Interviewer: The target is the B5 domain of the phenylalanine--tRNA ligase beta subunit from Anaeromyxobacter dehalogenans.

Target sequence: VASPEVRMRWDRPAQVLGMPVSREDARRILLSLGFEERASDGDAVSFGVPSWRVDVSIEEDLVEEIVRTLGYDAIPE

Starting minibinder: MSLILAYLANFVNQFEAADTPDESRLFVRLLIHFFEPMVKSDLKVDYEIAKKLARAAIEISKIKIEKFGSEFKEYKDELKKALKEIKEKEKQ

Predicted starting complex, target first:
């Protein structure tokens, strides 16, 4: 079975976080987690979901991954 | 106010405002995810604010249980655990 794709609007991570999130950072985070970048139509992008991420199926799931990761980066050591 | 508390406050506001189960789930899960590293790290925060935010999230989750169902009961229980951990960390 082909891996599922999930479409995400590029401005949703920033809307959820309440702070700017660049497309580059969002892309970097999802790629680092094993997602594959697919088609883009200017305002949105589709990502292929790795087979072990059965918990990712909707836009909110991708946004959650991005925002969680940015939050962890904000915690000083 | 620390950055992590600012994020948590934003998520509480959006959790309250959310009108769908999918959006409500997003914000309550973000709340749980951000409380966890806050209590497990060496980061010192204003624990009175942290407790107020956790209590608010718990109260909102009661509303979400009524509107969207028992899925939010499990999130409420996670938030109660987070509140307990904040209280324990405050004593340190």
């Amino acid at each position: 079975v082909a891996s599922p794709e999930v479409r995400m609007r590029w401005d949703r991570p920033a809307q959820v976080l309440g702070m700017p999130v660049s497309r580059e950072d969002a892309r970097r985070i999802l790629l680092s987690l094993g997602f594959e970048e697919r088609a883009s139509d200017g305002d949105a992008v589709s990502f292929g979901v790795p087979s072990w991420r059965v918990d990712v199926s909707i836009e909110e799931d991708l946004v959650e991954e991005i925002v969680r990761t940015l939050g962890y980066d904000a915690i000083p050591e | 106010m620390s950055l992590i508390l600012a994020y948590l406050a934003n998520f509480v506001n959006q959790f309250e405002a959310a009108d769908t189960p999918d959006e409500s789930r997003l914000f309550v899960r973000l709340l749980i995810h951000f409380f966890e590293p806050m209590v497990k790290s060496d980061l010192k925060v204003d624990y009175e604010i942290a407790k107020k935010l956790a209590r608010a999230a718990i109260e909102i989750s009661k509303i979400k249980i009524e509107k969207f169902g028992s899925e939010f009961k499990e999130y409420k229980d996670e938030l109660k655990k987070a509140l307990k951990e904040i209280k324990e960390k405050e004593k340190q």

Designer: Every structure and binding outcome here is predicted by computation rather than measured in an experiment.

Interviewer: The first step is L3I, in the binder's first helix. What happens?

Designer: It scores about level with the starting design, which remains the baseline. Leucine rests against the target's A74, whereas isoleucine, branched closer to the backbone, only grazes it. The binder's H33 and F34 pick up contacts with target Y72, but the rearrangement brings no clear benefit.

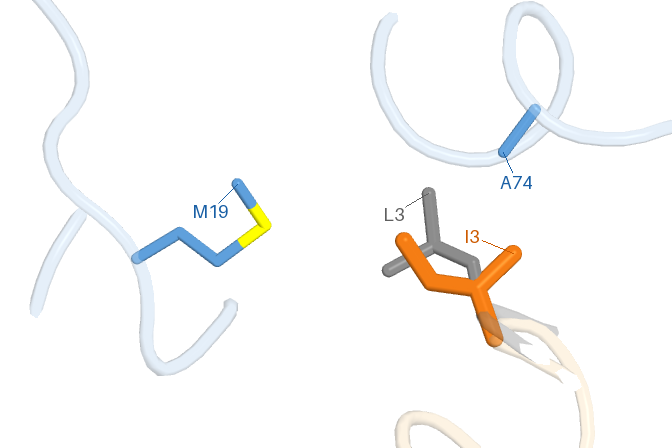
L3I is shown with the old side chain in gray, the new one in orange, and target residues M19 and A74 in blue. Dashes in these pictures mark polar contacts in a single prediction; the description keeps to bonds found in a majority of the models.

Interviewer: What about H33F, in the second helix?

Designer: That is a slight predicted gain, and it becomes the baseline. Histidine hydrogen-bonds to the target's E64 and lies against its R68. Phenylalanine gives up the bond but keeps the R68 contact, while binder F34 reaches target I75. A nonpolar ring may suit the long arginine side chain a little better.

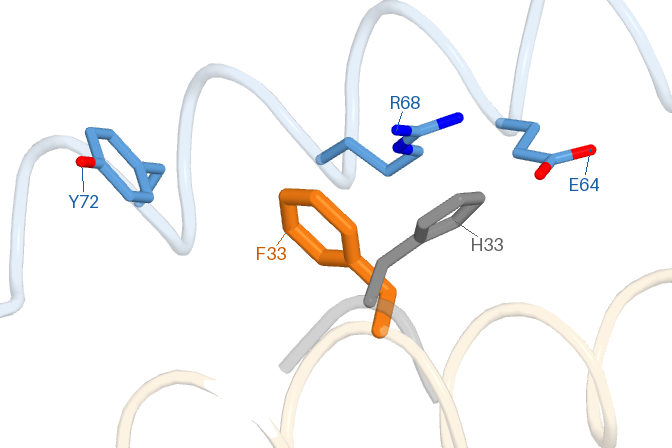
H33F is shown with target residues E64, R68 and Y72.

Interviewer: And P37V, a turn further along that helix?

Designer: It is expected to enhance affinity, so it is carried forward. Proline touches target I75; valine meets target Y72 instead, and L43 in the binder's loop takes up contact with I75. Valine also restores the backbone NH that proline lacks, so a more regular helix may contribute.

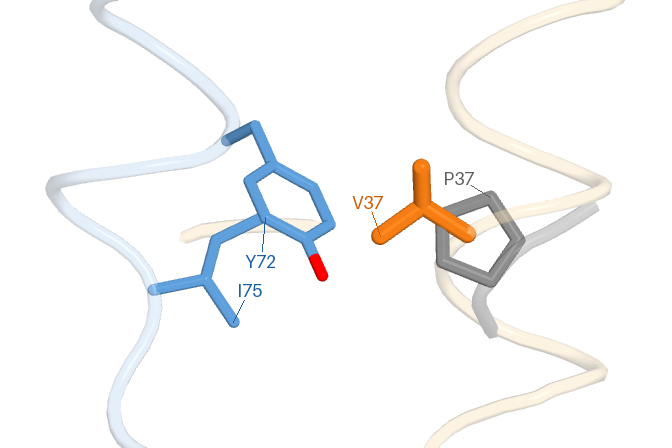
P37V appears beside target residues Y72 and I75.

Interviewer: How does E23W, early in the second helix, fare?

Designer: The calculation is essentially indifferent, and the baseline stays. Glutamate forms a salt bridge with target R12. Tryptophan instead lies across the target's R12 and V16 and hydrogen-bonds to its E60, while binder L43 leaves target I75. The added contacts may roughly repay those surrendered.

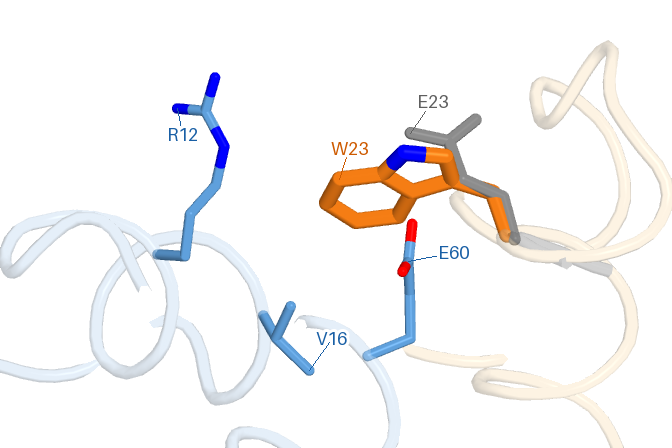
E23W is drawn with target residues R12, V16 and E60.

Interviewer: What does F33E do?

Designer: It scores below the baseline, so phenylalanine stays. Glutamate keeps contact with target R68 and adds a salt bridge to it, but also puts negative charge near target E64. That repulsion, with the cost of stripping water from a carboxylate, could outweigh the bridge. Contacts in the binder's first helix also lapse, including F11 with target V16.

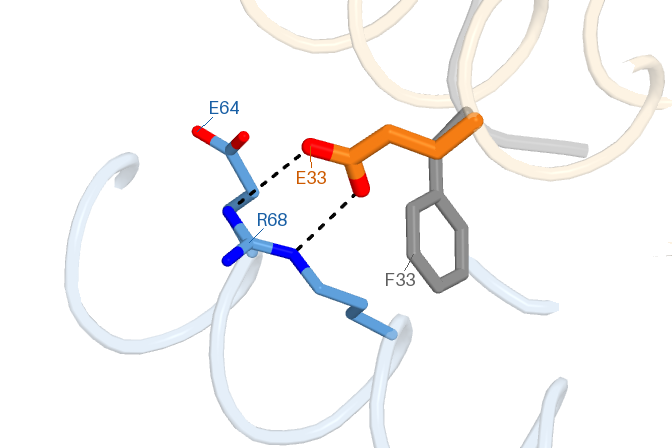
F33E appears with target residues E64 and R68.

Interviewer: Back in the first helix, what comes of Y7Q?

Designer: A predicted loss, and it is dropped. Tyrosine spans the target's L17, M19, G71 and I75. Glutamine keeps only L17, though it adds a hydrogen bond to that residue's backbone. A polar amide seems poor compensation for leaving so much of this nonpolar patch uncovered.

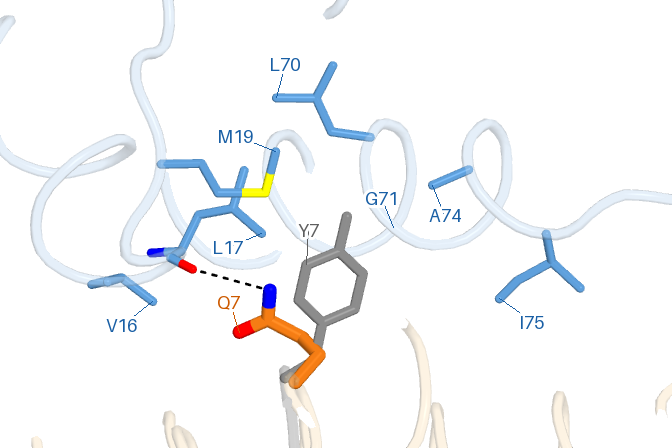
Y7Q is shown among target residues including L17, M19, G71 and I75.

Interviewer: And R29N, in the second helix?

Designer: It is expected to reduce affinity and is not kept. Arginine lies along target E64 and forms a salt bridge with it, while the short, neutral asparagine hardly reaches. Removing positive charge near target R68 apparently does not make up for losing that pairing.

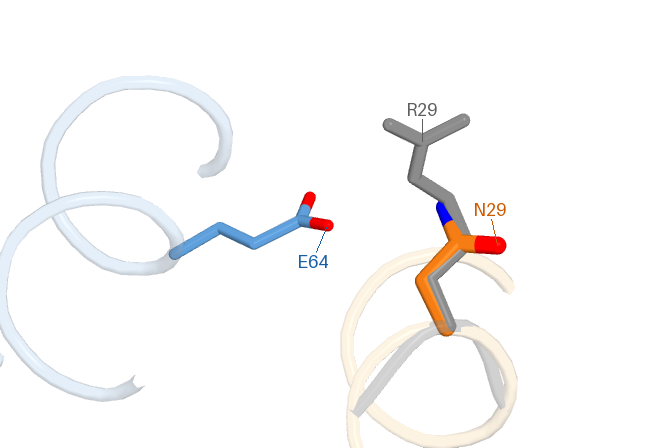
R29N is drawn beside target residue E64.

Interviewer: What comes of Y7M?

Designer: A predicted gain, making this the new baseline. Of tyrosine's target partners, L17, M19, G71 and I75, methionine retains only G71, so the contacts alone do not explain it. Perhaps a flexible nonpolar chain fits beside that glycine more comfortably than a rigid ring, without the polarity that glutamine brings.

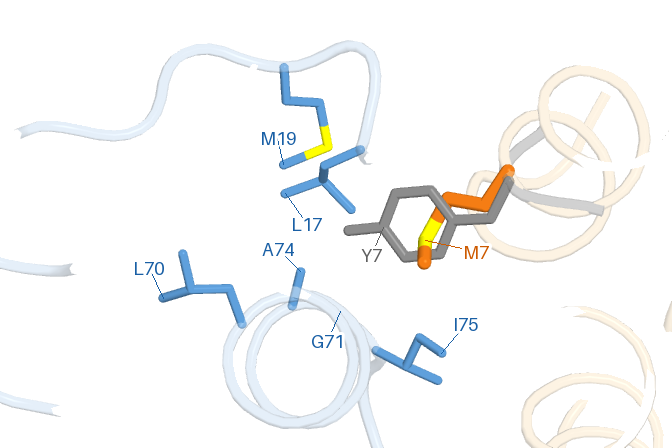
Y7M is shown among target residues including L17, M19, G71 and I75.

Interviewer: How does E23W fare on this baseline?

Designer: Here it is disfavored by the calculation, and glutamate stays. Tryptophan again trades the salt bridge to target R12 for contact with the target's R12, V16 and E60, including a hydrogen bond to E60. It even removes a like-charge approach to E60. The contacts do not show why the trade now costs more, but a substitution's outcome can depend on the surrounding sequence.

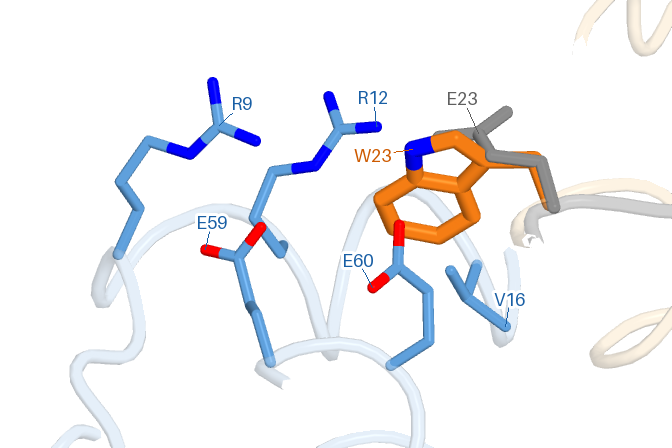
E23W appears with target residues R9, R12, V16, E59 and E60.

Interviewer: What about L3I+M38L, in the first and second helices?

Designer: The pair scores slightly above the baseline, and both are carried forward. Isoleucine loosens the contact with target A74 and brushes target P76, while binder M7 gains target I75. Neither side chain at binder position 38 touches the target consistently. L3I alone makes little difference on the starting design, but M38L is never tried alone, so neither can take the credit.

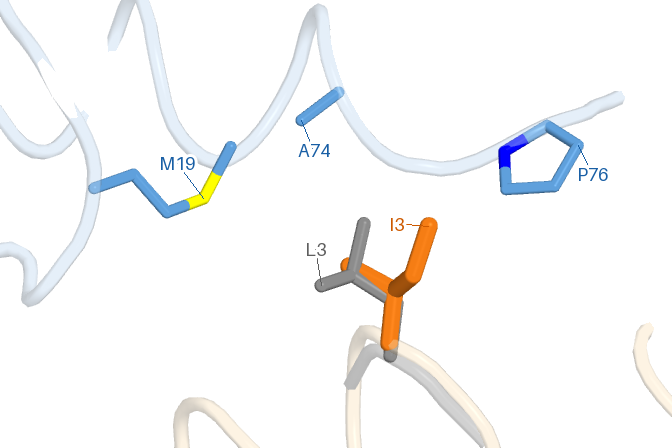
L3I is drawn with target residues M19, A74 and P76.

Interviewer: The next step is M7V+E23D. What is the result?

Designer: A large predicted loss, and neither is kept. Methionine reaches the target's G71 and I75, whereas valine merely skims its L17 and M19. Aspartate preserves the salt bridge with target R12 but sits near the like-charged target E60. Lost nonpolar contact and repulsion are both plausible causes, and this step cannot separate them.

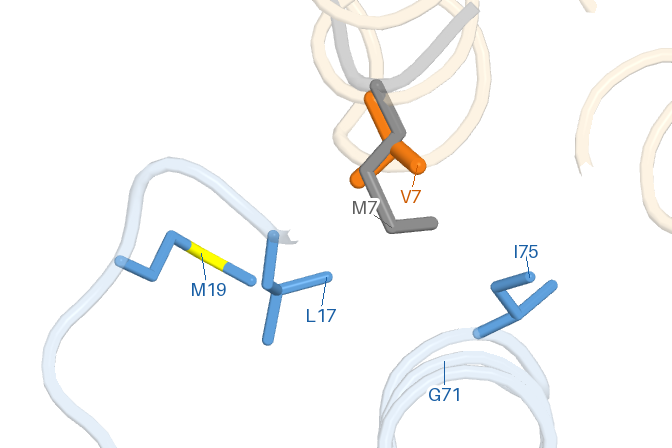
M7V is shown with target residues L17, M19, G71 and I75.

Interviewer: And D22L, near the start of the second helix?

Designer: It is predicted to be harmful, so aspartate remains. Both side chains touch target I58, and leucine removes a negative charge near target E60, so the local contacts do not account for it. The cost may lie elsewhere, since binder M7 loses target I75 and binder F11 loses target V16.

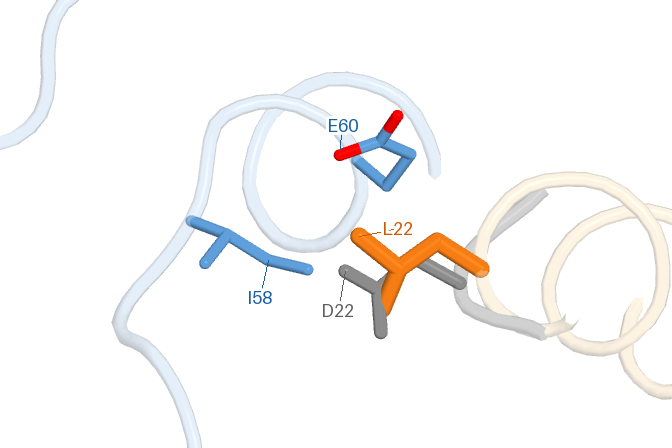
D22L appears beside target residues I58 and E60.

Interviewer: What does L30V do, in the middle of that helix?

Designer: It scores slightly below the baseline and is set aside. Leucine sits against target V67, while valine only brushes the target's V67 and E64. Binder F34 picks up V67, but binder M7 loses target I75. Valine is probably a little too short to fill this space.

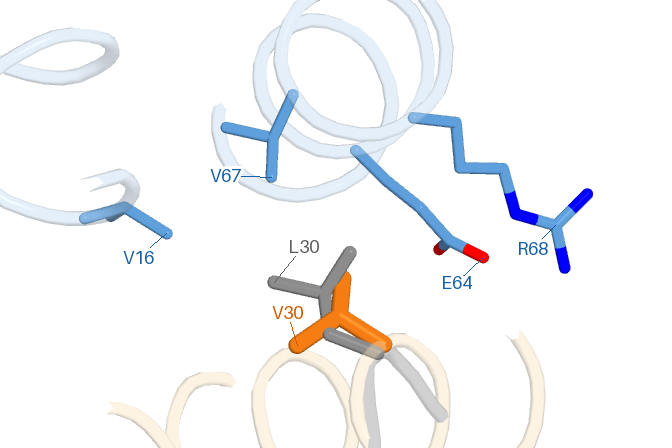
L30V is drawn with target residues V16, E64, V67 and R68.

Interviewer: How about F33D?

Designer: The calculation disfavors it, leaving the baseline unchanged. Aspartate replaces the ring's contact with target R68 by a salt bridge, but lies close to target E64, as glutamate does. Binder F11 also loses the target's V16 and L17, and binder V37 loses target Y72. Both acids suggest that pairing with R68 is a poor bargain with E64 so near.

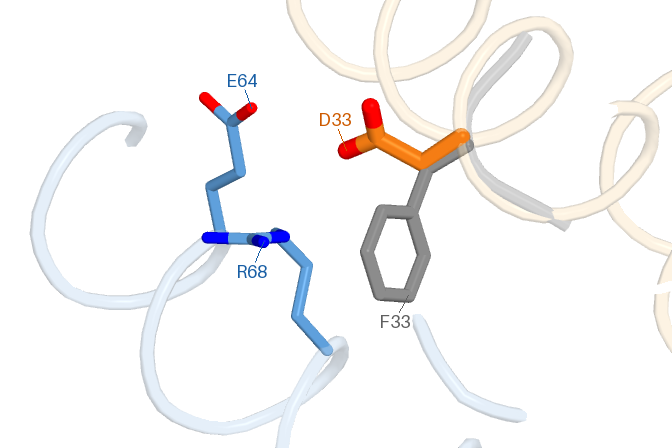
F33D is shown with target residues E64 and R68.

Interviewer: What happens with M7T?

Designer: It is expected to reduce affinity sharply, and methionine stays. Threonine gives up the target's G71 and I75 for a faint touch on its L17, and binder F11 loses target V67. Like valine, threonine is short, branched near the backbone and less suited to a helix. This suggests that M7V could explain much of the earlier pair's loss, without clearing E23D.

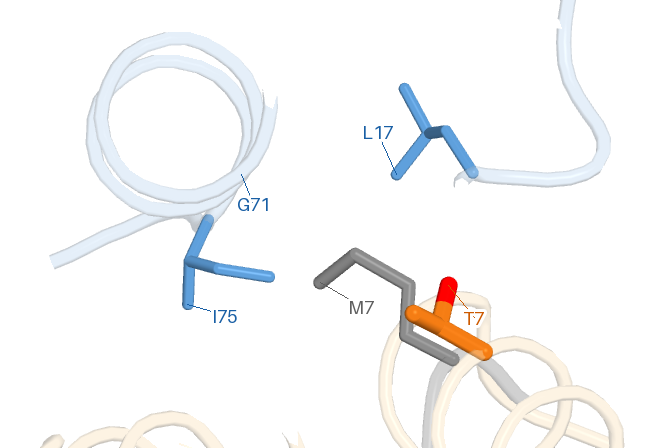
M7T appears with target residues L17, G71 and I75.

Interviewer: And F11W+Q14Y, both in the first helix?

Designer: Together they score below the baseline and are not adopted. Phenylalanine contacts the target's V16, L17 and V67; tryptophan keeps V67 and hydrogen-bonds to the V16 backbone. Tyrosine loses glutamine's hydrogen bonds to the target backbone at Q15 and V16, and binder N10 loses its own to V16 and L17. The larger rings may disturb this network, though neither can be blamed individually.

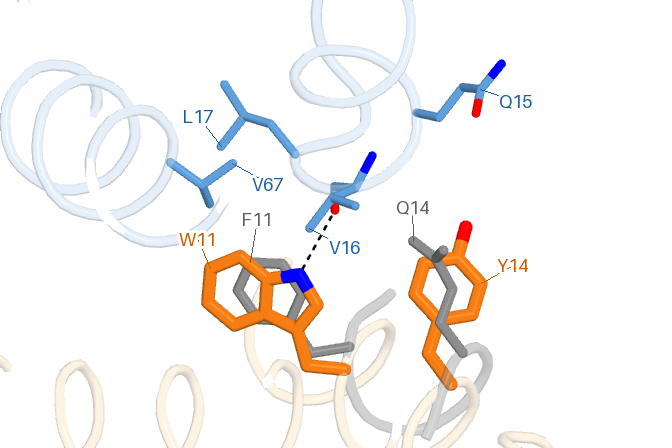
F11W+Q14Y is shown with target residues Q15, V16, L17 and V67.

Interviewer: Which design comes out best overall?

Designer: The one carrying L3I+Y7M+H33F+P37V+M38L. It scores far above the starting design, and its interface is predicted with confidence.

Final sequence: MSIILAMLANFVNQFEAADTPDESRLFVRLLIFFFEVLVKSDLKVDYEIAKKLARAAIEISKIKIEKFGSEFKEYKDELKKALKEIKEKEKQ

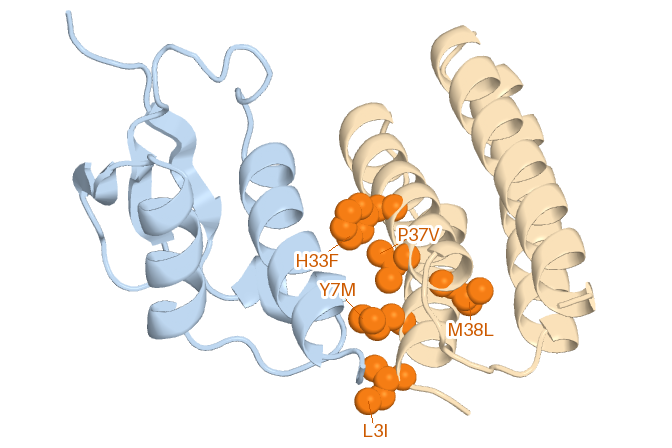
The final complex is shown with the target in pale blue, the binder in pale orange, and side chains that differ from the start as orange spheres.

Interviewer: So what does this target want from a binder?

Designer: The predictions favor a nonpolar core spread over two helices. In the model, binder F11, L26, F27 and L30 cover the target's V16, L17 and V67, while binder I4, M7, F34, V37 and L43 gather around its G71, Y72 and I75. Binder position 7 does best with long, flexible methionine, ahead of tyrosine. Valine is favored over proline at 37, and there are slight preferences for leucine over valine at 30 and phenylalanine over histidine at 33, against target R68.

Around that core, the predictions favor keeping the amides of binder N10 and Q14, which hydrogen-bond to the target backbone from Q15 to L17. They also favor binder R29 paired with target E64, binder E23 paired with target R12, and aspartate over leucine at binder position 22.

On the binder, they argue against short or polar side chains at 7, acids at 33, a short neutral residue at 29, and enlarging 11 and 14 together. Tryptophan at 23 is at best predicted to be harmless. Any new salt bridge or hydrogen bond has to be weighed against nearby charges and the contacts it displaces.